Client: The target is S-adenosylmethionine decarboxylase from Pseudomonadota.

Target sequence: MKNLAPEVFRQRLLIEGKYEIEVHVETVHQFFDALLSGLEANAAGDAIVNSSIGQGKPENQGIEAFIPLIESGVALYTWELSGFISLIIYTCKAFDENKALKIVEEFFQLSQMEFKSF

Starting nanobody, numbered sequentially along the chain: QVQLQESGGGLVQTGGSLRLSCKASGRTDDIMKVAWSRQAPGKQREFVASIGAVVGITYYSGSVKGRFTVSRDNAKETVYLQMNDLKPEDSAVYYCAARARLRSGSPRGDYDYWGRGTQVTVSS

Folding the sequences together gives this model.
Amino acid sequence: MKNLAPEVFRQRLLIEGKYEIEVHVETVHQFFDALLSGLEANAAGDAIVNSSIGQGKPENQGIEAFIPLIESGVALYTWELSGFISLIIYTCKAFDENKALKIVEEFFQLSQMEFKSF
Amino acid sequence: QVQLQESGGGLVQTGGSLRLSCKASGRTDDIMKVAWSRQAPGKQREFVASIGAVVGITYYSGSVKGRFTVSRDNAKETVYLQMNDLKPEDSAVYYCAARARLRSGSPRGDYDYWGRGTQVTVSS
């Protein structure tokens, strides 16, 4: 991938996993609190966290969420029946990727995890 | 590699208390969870309590919930099990175990590292 703006710092981490807890709207708010605290990041606004009925398809039911951070954002999606979570941390400020991975693994009790920095 | 060393076991009367310690050394940054398990003679090893290494989320078996407390001291690389209101059925060898962080693409196994155990005996 060609770097079109080398003078602009960007750090992006995609994390996906299979979780073993029940995940509700409150769970995701608590997760955002834990993640921000652990990464020493600050919210730039309220998190948006919605339950989705998946357009009437149970396999698509889950949570759709986003929290704006100072110079950053975190998007998070879950698929309830699959026990699958996918989130991306996109920042213009450096963060500790190993710590982010550990927080996600612990909070959701992941049994499998894939991740990519790009 | 990670080494785990339990301490604090012993003989105590019913209703008494003990505090177990599990000290970790080596590549402790790889640890994601520390758990206490126990095994009485002739019985299967059973889960007692666990604590996450990063956020600190705790879990307890139903048989010890409300009586036992797991905690950690990151500066000392030590996890504690405070056992209160001990009963004869709590008598067992108590083991400390640790789970390493997941690797991308690798499924989670059981605990990766185990201590040698410490005996707890609760007399009537």
């Amino acid at each position: 991938m060609k770097n079109l703006a080398p003078e602009v710092f960007r750090q992006r981490l995609l994390i996906e996993g299979k979780y073993e807890i029940e995940v509700h709207v409150e769970t995701v708010h608590q997760f955002f609190d834990a993640l921000l605290s652990g990464l020493e990041a600050n919210a730039a606004g309220d998190a948006i966290v919605n339950s989705s009925i998946g357009q009437g398809k149970p396999e698509n039911q889950g949570i759709e969420a986003f929290i704006p951070l100072i110079e950053s954002g975190v998007a998070l999606y879950t698929w309830e029946l699959s026990g699958f979570i996918s989130l991306i941390i996109y920042t213009c400020k450096a963060f500790d990727e190993n710590k982010a991975l550990k927080i996600v693994e612990e909070f959701f009790q992941l049994s499998q995890m894939e991740f990519k920095s790009f | 590699q990670v080494q785990l060393q339990e301490s604090g076991g012993g003989l105590v009367q019913t209703g008494g208390s003990l505090r177990l310690s599990c000290k970790a050394s080596g590549r402790t940054d790889d640890i994601m969870k520390v758990a206490w398990s126990r095994q009485a003679p002739g019985k299967q090893r059973e889960f007692v309590a666990s604590i996450g290494a990063v956020v600190g989320i705790t879990y307890y078996s139903g048989s010890v919930k409300g009586r036992f407390t797991v905690s950690r001291d990151n500066a000392k690389e030590t996890v504690y099990l405070q056992m209160n209101d001990l009963k004869p059925e709590d008598s067992a060898v108590y083991y400390c175990a640790a789970r390493a962080r997941l690797r991308s693409g690798s499924p989670r196994g059981d605990y990766d590292y185990w201590g040698r155990g410490t005996q707890v005996t609760v007399s009537s």

Consultant: All structures and outcomes here are computed predictions, not laboratory measurements.

Client: What does the first trial, D29A in the binder's CDR1, do?

Consultant: Predicted affinity falls. D29 makes a backbone hydrogen bond to target K102, whereas alanine hardly reaches it, and binder L102 also loses contact with target S111. Aspartate's negative charge may help hold the loop near the lysine. The starting design remains the running best.

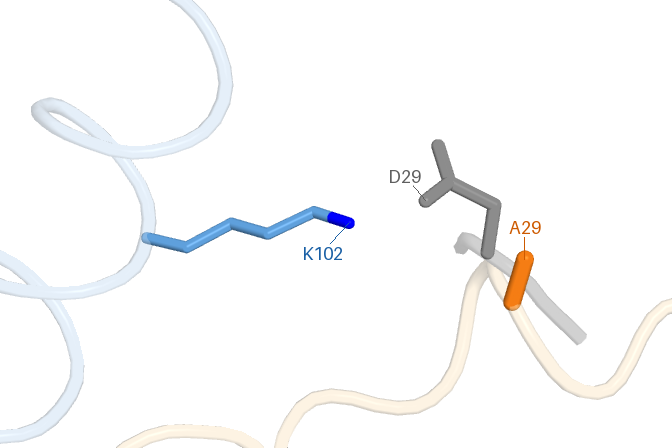
D29A beside target K102, with the old side chain gray, the new one orange and the target blue. Throughout, dashed lines are the polar contacts of just the one model drawn; the text counts only contacts that most of the models share.

Client: What about D29Y, V55K and A100N together?

Consultant: Predicted affinity falls sharply, and no reliable binding arrangement emerges. Binder V55 normally rests against target I103 and E106, where a charged lysine may fit poorly, but the three replacements cannot be judged separately.

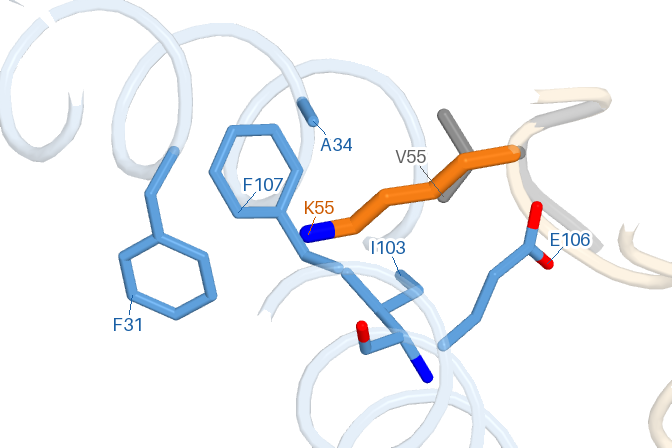
V55K, laid onto the earlier pose, near target I103, E106 and F107.

Client: And M32S, G52V and A100L?

Consultant: Predicted affinity rises, making this the running best. Binder V52 packs against target E106, which glycine only grazes, and binder V54 gains contact there too. The smaller S32 gives up methionine's packing, L100 stays marginal, and several hydrogen bonds disappear. Closer packing around E106 may outweigh those losses, though no replacement is isolated.

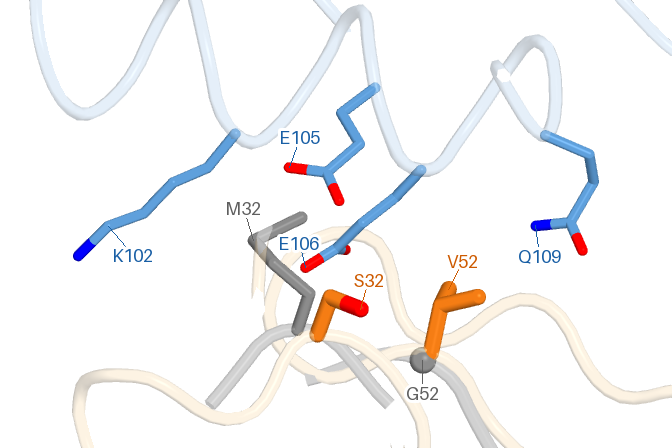
M32S and G52V with target K102, E105, E106 and Q109.

Client: How do L100Q, R101K and G105A fare on that design?

Consultant: They bring a large decrease in predicted affinity. In the running best, R101 forms salt bridges with target E105 and E106, and the G105 backbone bonds to target E114. Either anchor could be disturbed, but the variant's placement is too uncertain to tell.

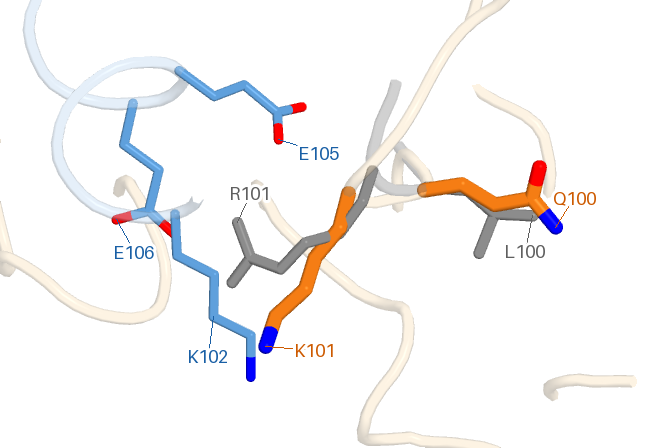
R101K and L100Q, laid onto the earlier pose, near target K102, E105 and E106.

Client: What happens with K33N, V52H and L100K?

Consultant: Predicted affinity falls steeply, with no trustworthy model of the complex. Asparagine may be too short to keep binder K33's hydrogen bond to target Q109, and histidine may crowd the spot where V52 meets target E106.

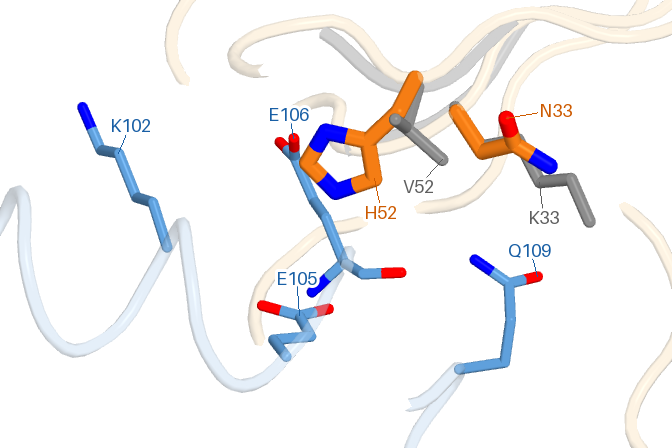
V52H and K33N, laid onto the earlier pose, near target E106 and Q109.

Client: What about A53K, V54K and G105N?

Consultant: Predicted affinity decreases greatly, and the binder cannot be placed with confidence. Binder A53 and V54 normally offer backbone hydrogen bonds to target E106, and V54 also touches target K102. Added lysines might be repelled by K102, while losing glycine could strain CDR3.

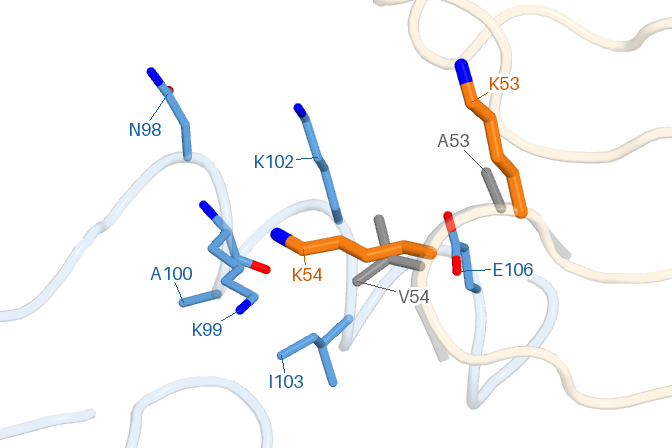
V54K and A53K, laid onto the earlier pose, near target K99, K102, I103 and E106.

Client: And R101Y alone, in CDR3?

Consultant: Predicted affinity increases, and Y101 joins the running best. Arginine makes salt bridges but also puts a positive charge beside target K102. Tyrosine lies against K102, E105 and E106 on the target helix and hydrogen-bonds to E106. A neutral ring with a polar tip seems to suit this patch of mixed charge better.

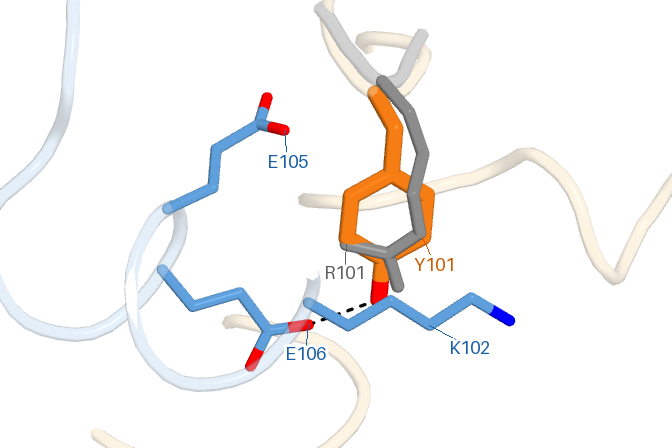
R101Y with target K102, E105 and E106.

Client: What comes of S32L, A53D and L102V?

Consultant: A large fall in predicted affinity, without a dependable pose. Binder L102 normally spans target E105, L110, S111 and Q112, a reach that valine may lack. A53D also puts an acid near target E106, so repulsion could contribute.

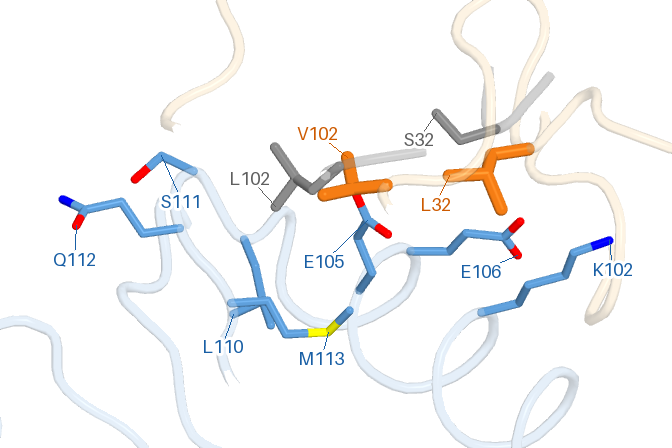
L102V and S32L with target E105, E106 and L110 through M113.

Client: How about I57F, Y59H and Y101I?

Consultant: Predicted affinity falls sharply. Binder F57 keeps the contact with target F107, but H59 lets go of target Q109, as does binder K33. I101 leaves target E105 and E106, touching target L101, K102 and M113 instead. Losing both tyrosines' contacts plausibly matters.

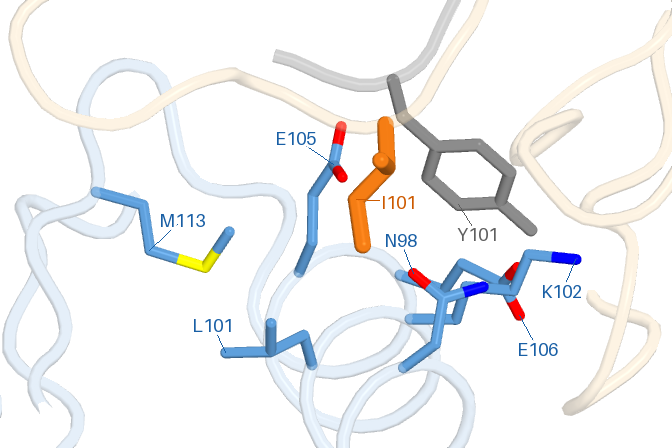
Y101I with target L101, K102, E105, E106 and M113.

Client: And Y59K, Y101F and L102F?

Consultant: The decrease in predicted affinity is large. Binder K59 has no stable partner, and F101, lacking the hydroxyl, loses the hydrogen bond to target E106 as well as contact with target E105. F102 keeps leucine's contacts and adds target M113, so the other two replacements look likelier causes, though that is unproven.

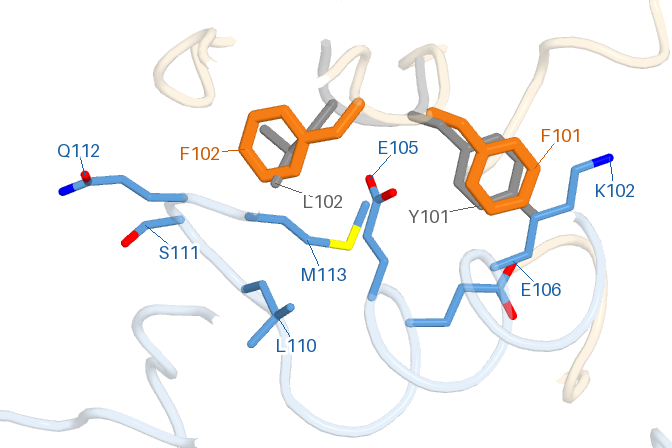
L102F and Y101F with target K102, E105, E106 and L110 through M113.

Client: What do V52P, I57V and S104R do?

Consultant: Predicted affinity falls a long way. Binder R104 gains a salt bridge to target E114 and contacts with target F115. In CDR2, however, P52 only brushes target E106, A53 loses its backbone bond to that glutamate, and V57 slips off target F107. The gains along the target strand apparently cannot repay the losses on the helix.

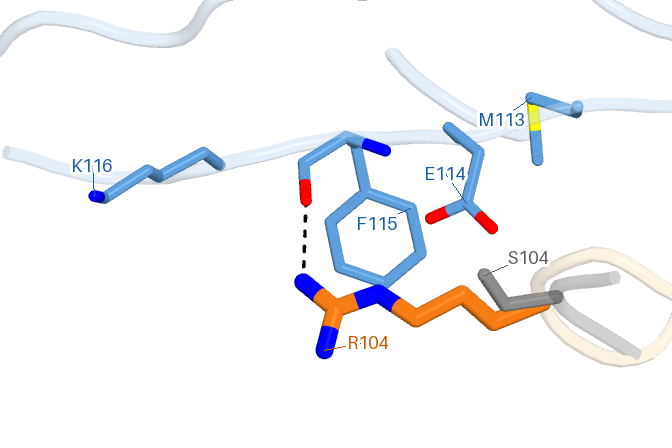
S104R with target M113, E114, F115 and K116.

Client: What about K33A, A53S and P107K?

Consultant: Predicted affinity rises, and all three are carried forward. Binder K107 reaches target Q112, where proline has no lasting contact, and S53 preserves the backbone bond to target E106. A33 gives up the hydrogen bond to target Q109, so that bond appears dispensable here. Which replacement supplies the gain is unresolved.

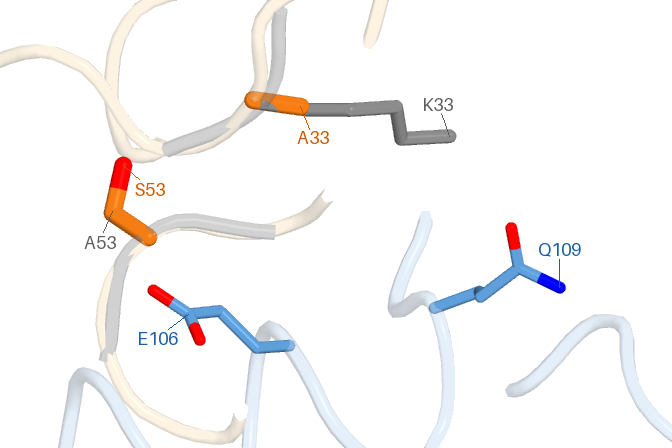
A53S and K33A with target E106 and Q109.

Client: How do V55H, Y101L and K107T turn out?

Consultant: Predicted affinity decreases steeply, leaving no credible pose to inspect. All three alter existing contacts: binder V55 with target I103 and E106, Y101 with the same helix, and K107 with target Q112. Leucine cannot supply tyrosine's side-chain hydrogen bond, which may be part of the cost.

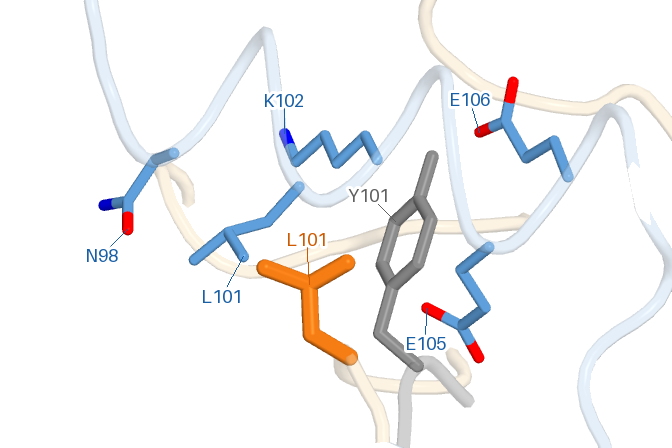
Y101L, laid onto the earlier pose, near target K102, E105 and E106.

Client: And Y59Q, L102H and R108Q?

Consultant: Predicted affinity falls heavily. Binder H102 adds hydrogen bonds to target E105 and S111 but loses the packing against target L110. Q108 drops arginine's backbone pairing with target S111, Q59 scarcely meets target Q109, and binder K107 leaves target Q112. The new polar bonds seem a poor exchange.

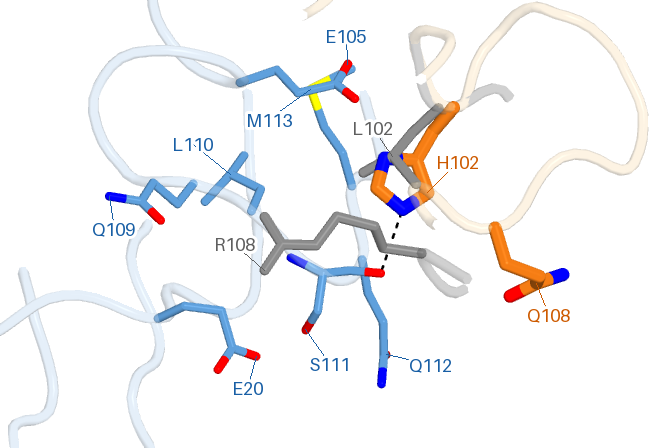
L102H and R108Q with target E105 and Q109 through M113.

Client: What does K107R do by itself?

Consultant: Predicted affinity is essentially unchanged, so the running best keeps K107. Both side chains are long and positive, and both lie against target Q112, which probably makes them interchangeable.

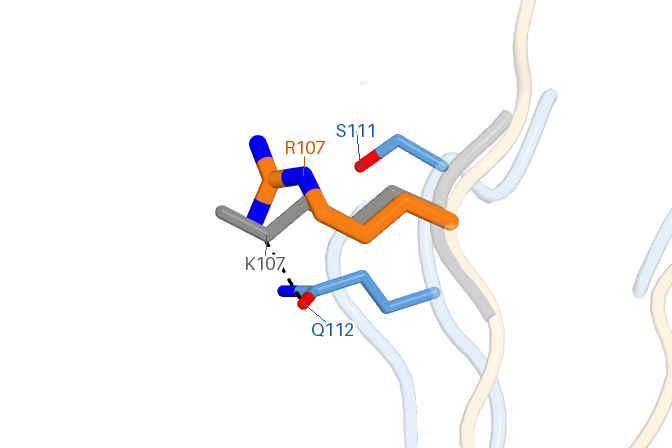
K107R with target S111 and Q112.

Client: And S53E?

Consultant: Predicted affinity decreases. The backbone bond to target E106 survives, but the binder now carries a negative charge near that glutamate, which is probably unfavorable. Binder D29 also loses its backbone bond to target K102.

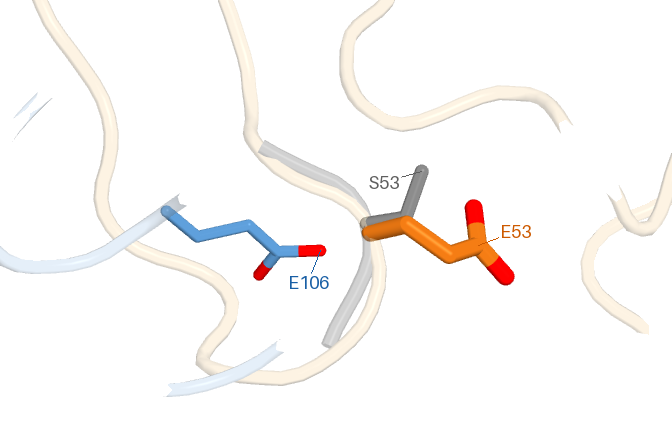
S53E beside target E106.

Client: What happens with V34M, V52G and Y101R?

Consultant: Predicted affinity falls. Binder position 34 has no steady contact either way. G52 and V54 no longer pack against target E106, and S53 loses its bond there. R101 shifts toward target N98 and L101, away from the glutamates. CDR1 gains hydrogen bonds, but they apparently do not offset the looser hold on E106.

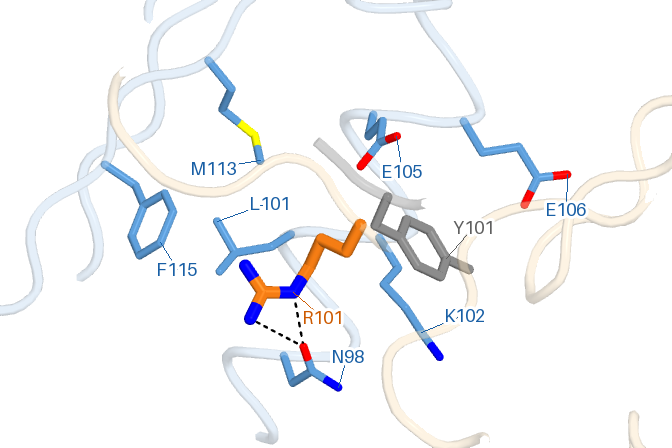
Y101R with target N98, L101, K102, E105 and E106.

Client: How about S32M, Y101R and K107P?

Consultant: There is a large decrease in predicted affinity. Binder M32 packs against target E105 and E106, and P107 still touches target Q112. R101, however, sits by the like-charged target K102 without tyrosine's glutamate contacts, and binder D29 loses its bond to K102. This fits the earlier preference for tyrosine, though the other replacements may contribute.

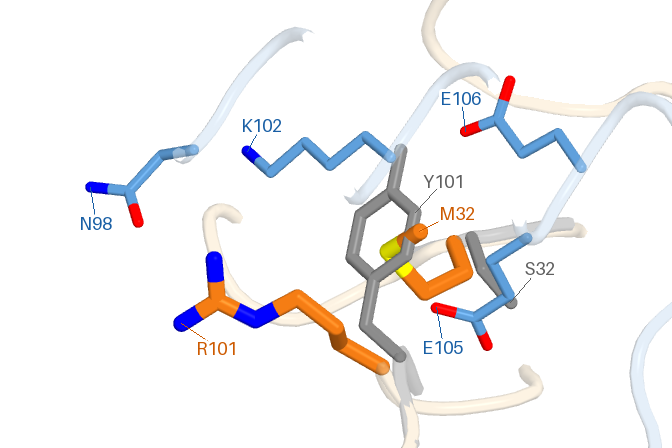
Y101R and S32M with target N98, K102, E105 and E106.

Client: Which design is best overall?

Consultant: The one carrying M32S, K33A, G52V, A53S, A100L, R101Y and P107K. Its predicted affinity is far above the starting design's, and its interface is modelled with confidence.

Final sequence: QVQLQESGGGLVQTGGSLRLSCKASGRTDDISAVAWSRQAPGKQREFVASIVSVVGITYYSGSVKGRFTVSRDNAKETVYLQMNDLKPEDSAVYYCAARLYLRSGSKRGDYDYWGRGTQVTVSS

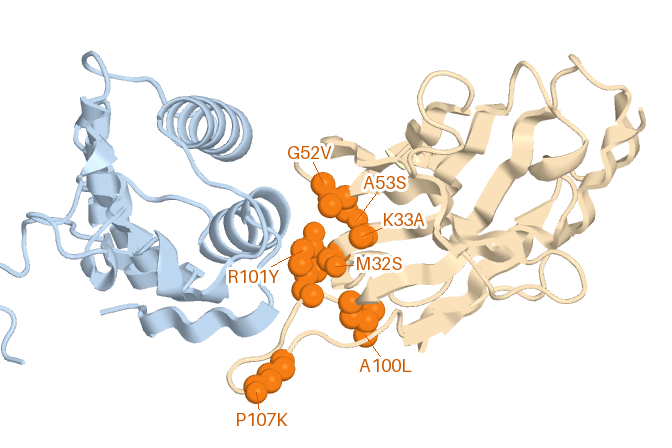
The whole final complex, with the target pale blue, the binder pale orange and side chains that differ from the start as orange spheres.

Client: What does this target want from a binder?

Consultant: The predictions favor a close fit around target E106. Binder positions 53 to 55 offer it backbone hydrogen bonds, with a small residue at 53 and compact valines at 52, 54 and 55 packing along the helix. Binder I57 and Y59 extend that surface to target F107 and Q109. Single replacements give the clearest support to tyrosine at binder 101, which covers target K102, E105 and E106, and to aspartate at binder 29, beside target K102.

Toward the target strand, the favored design has hydrophobic L102 against target L110 through Q112, small S104 and G105 bonding to target E114, and R108 pairing its backbone with target S111. Lysine and arginine serve about equally at binder 107.

The predictions argue against an acid at binder 53 and a positive charge at 101. Less certainly, because those replacements come in groups, they also disfavor lysine at 54 or 55, losing tyrosine at 59, and trading established packing for extra polar contacts.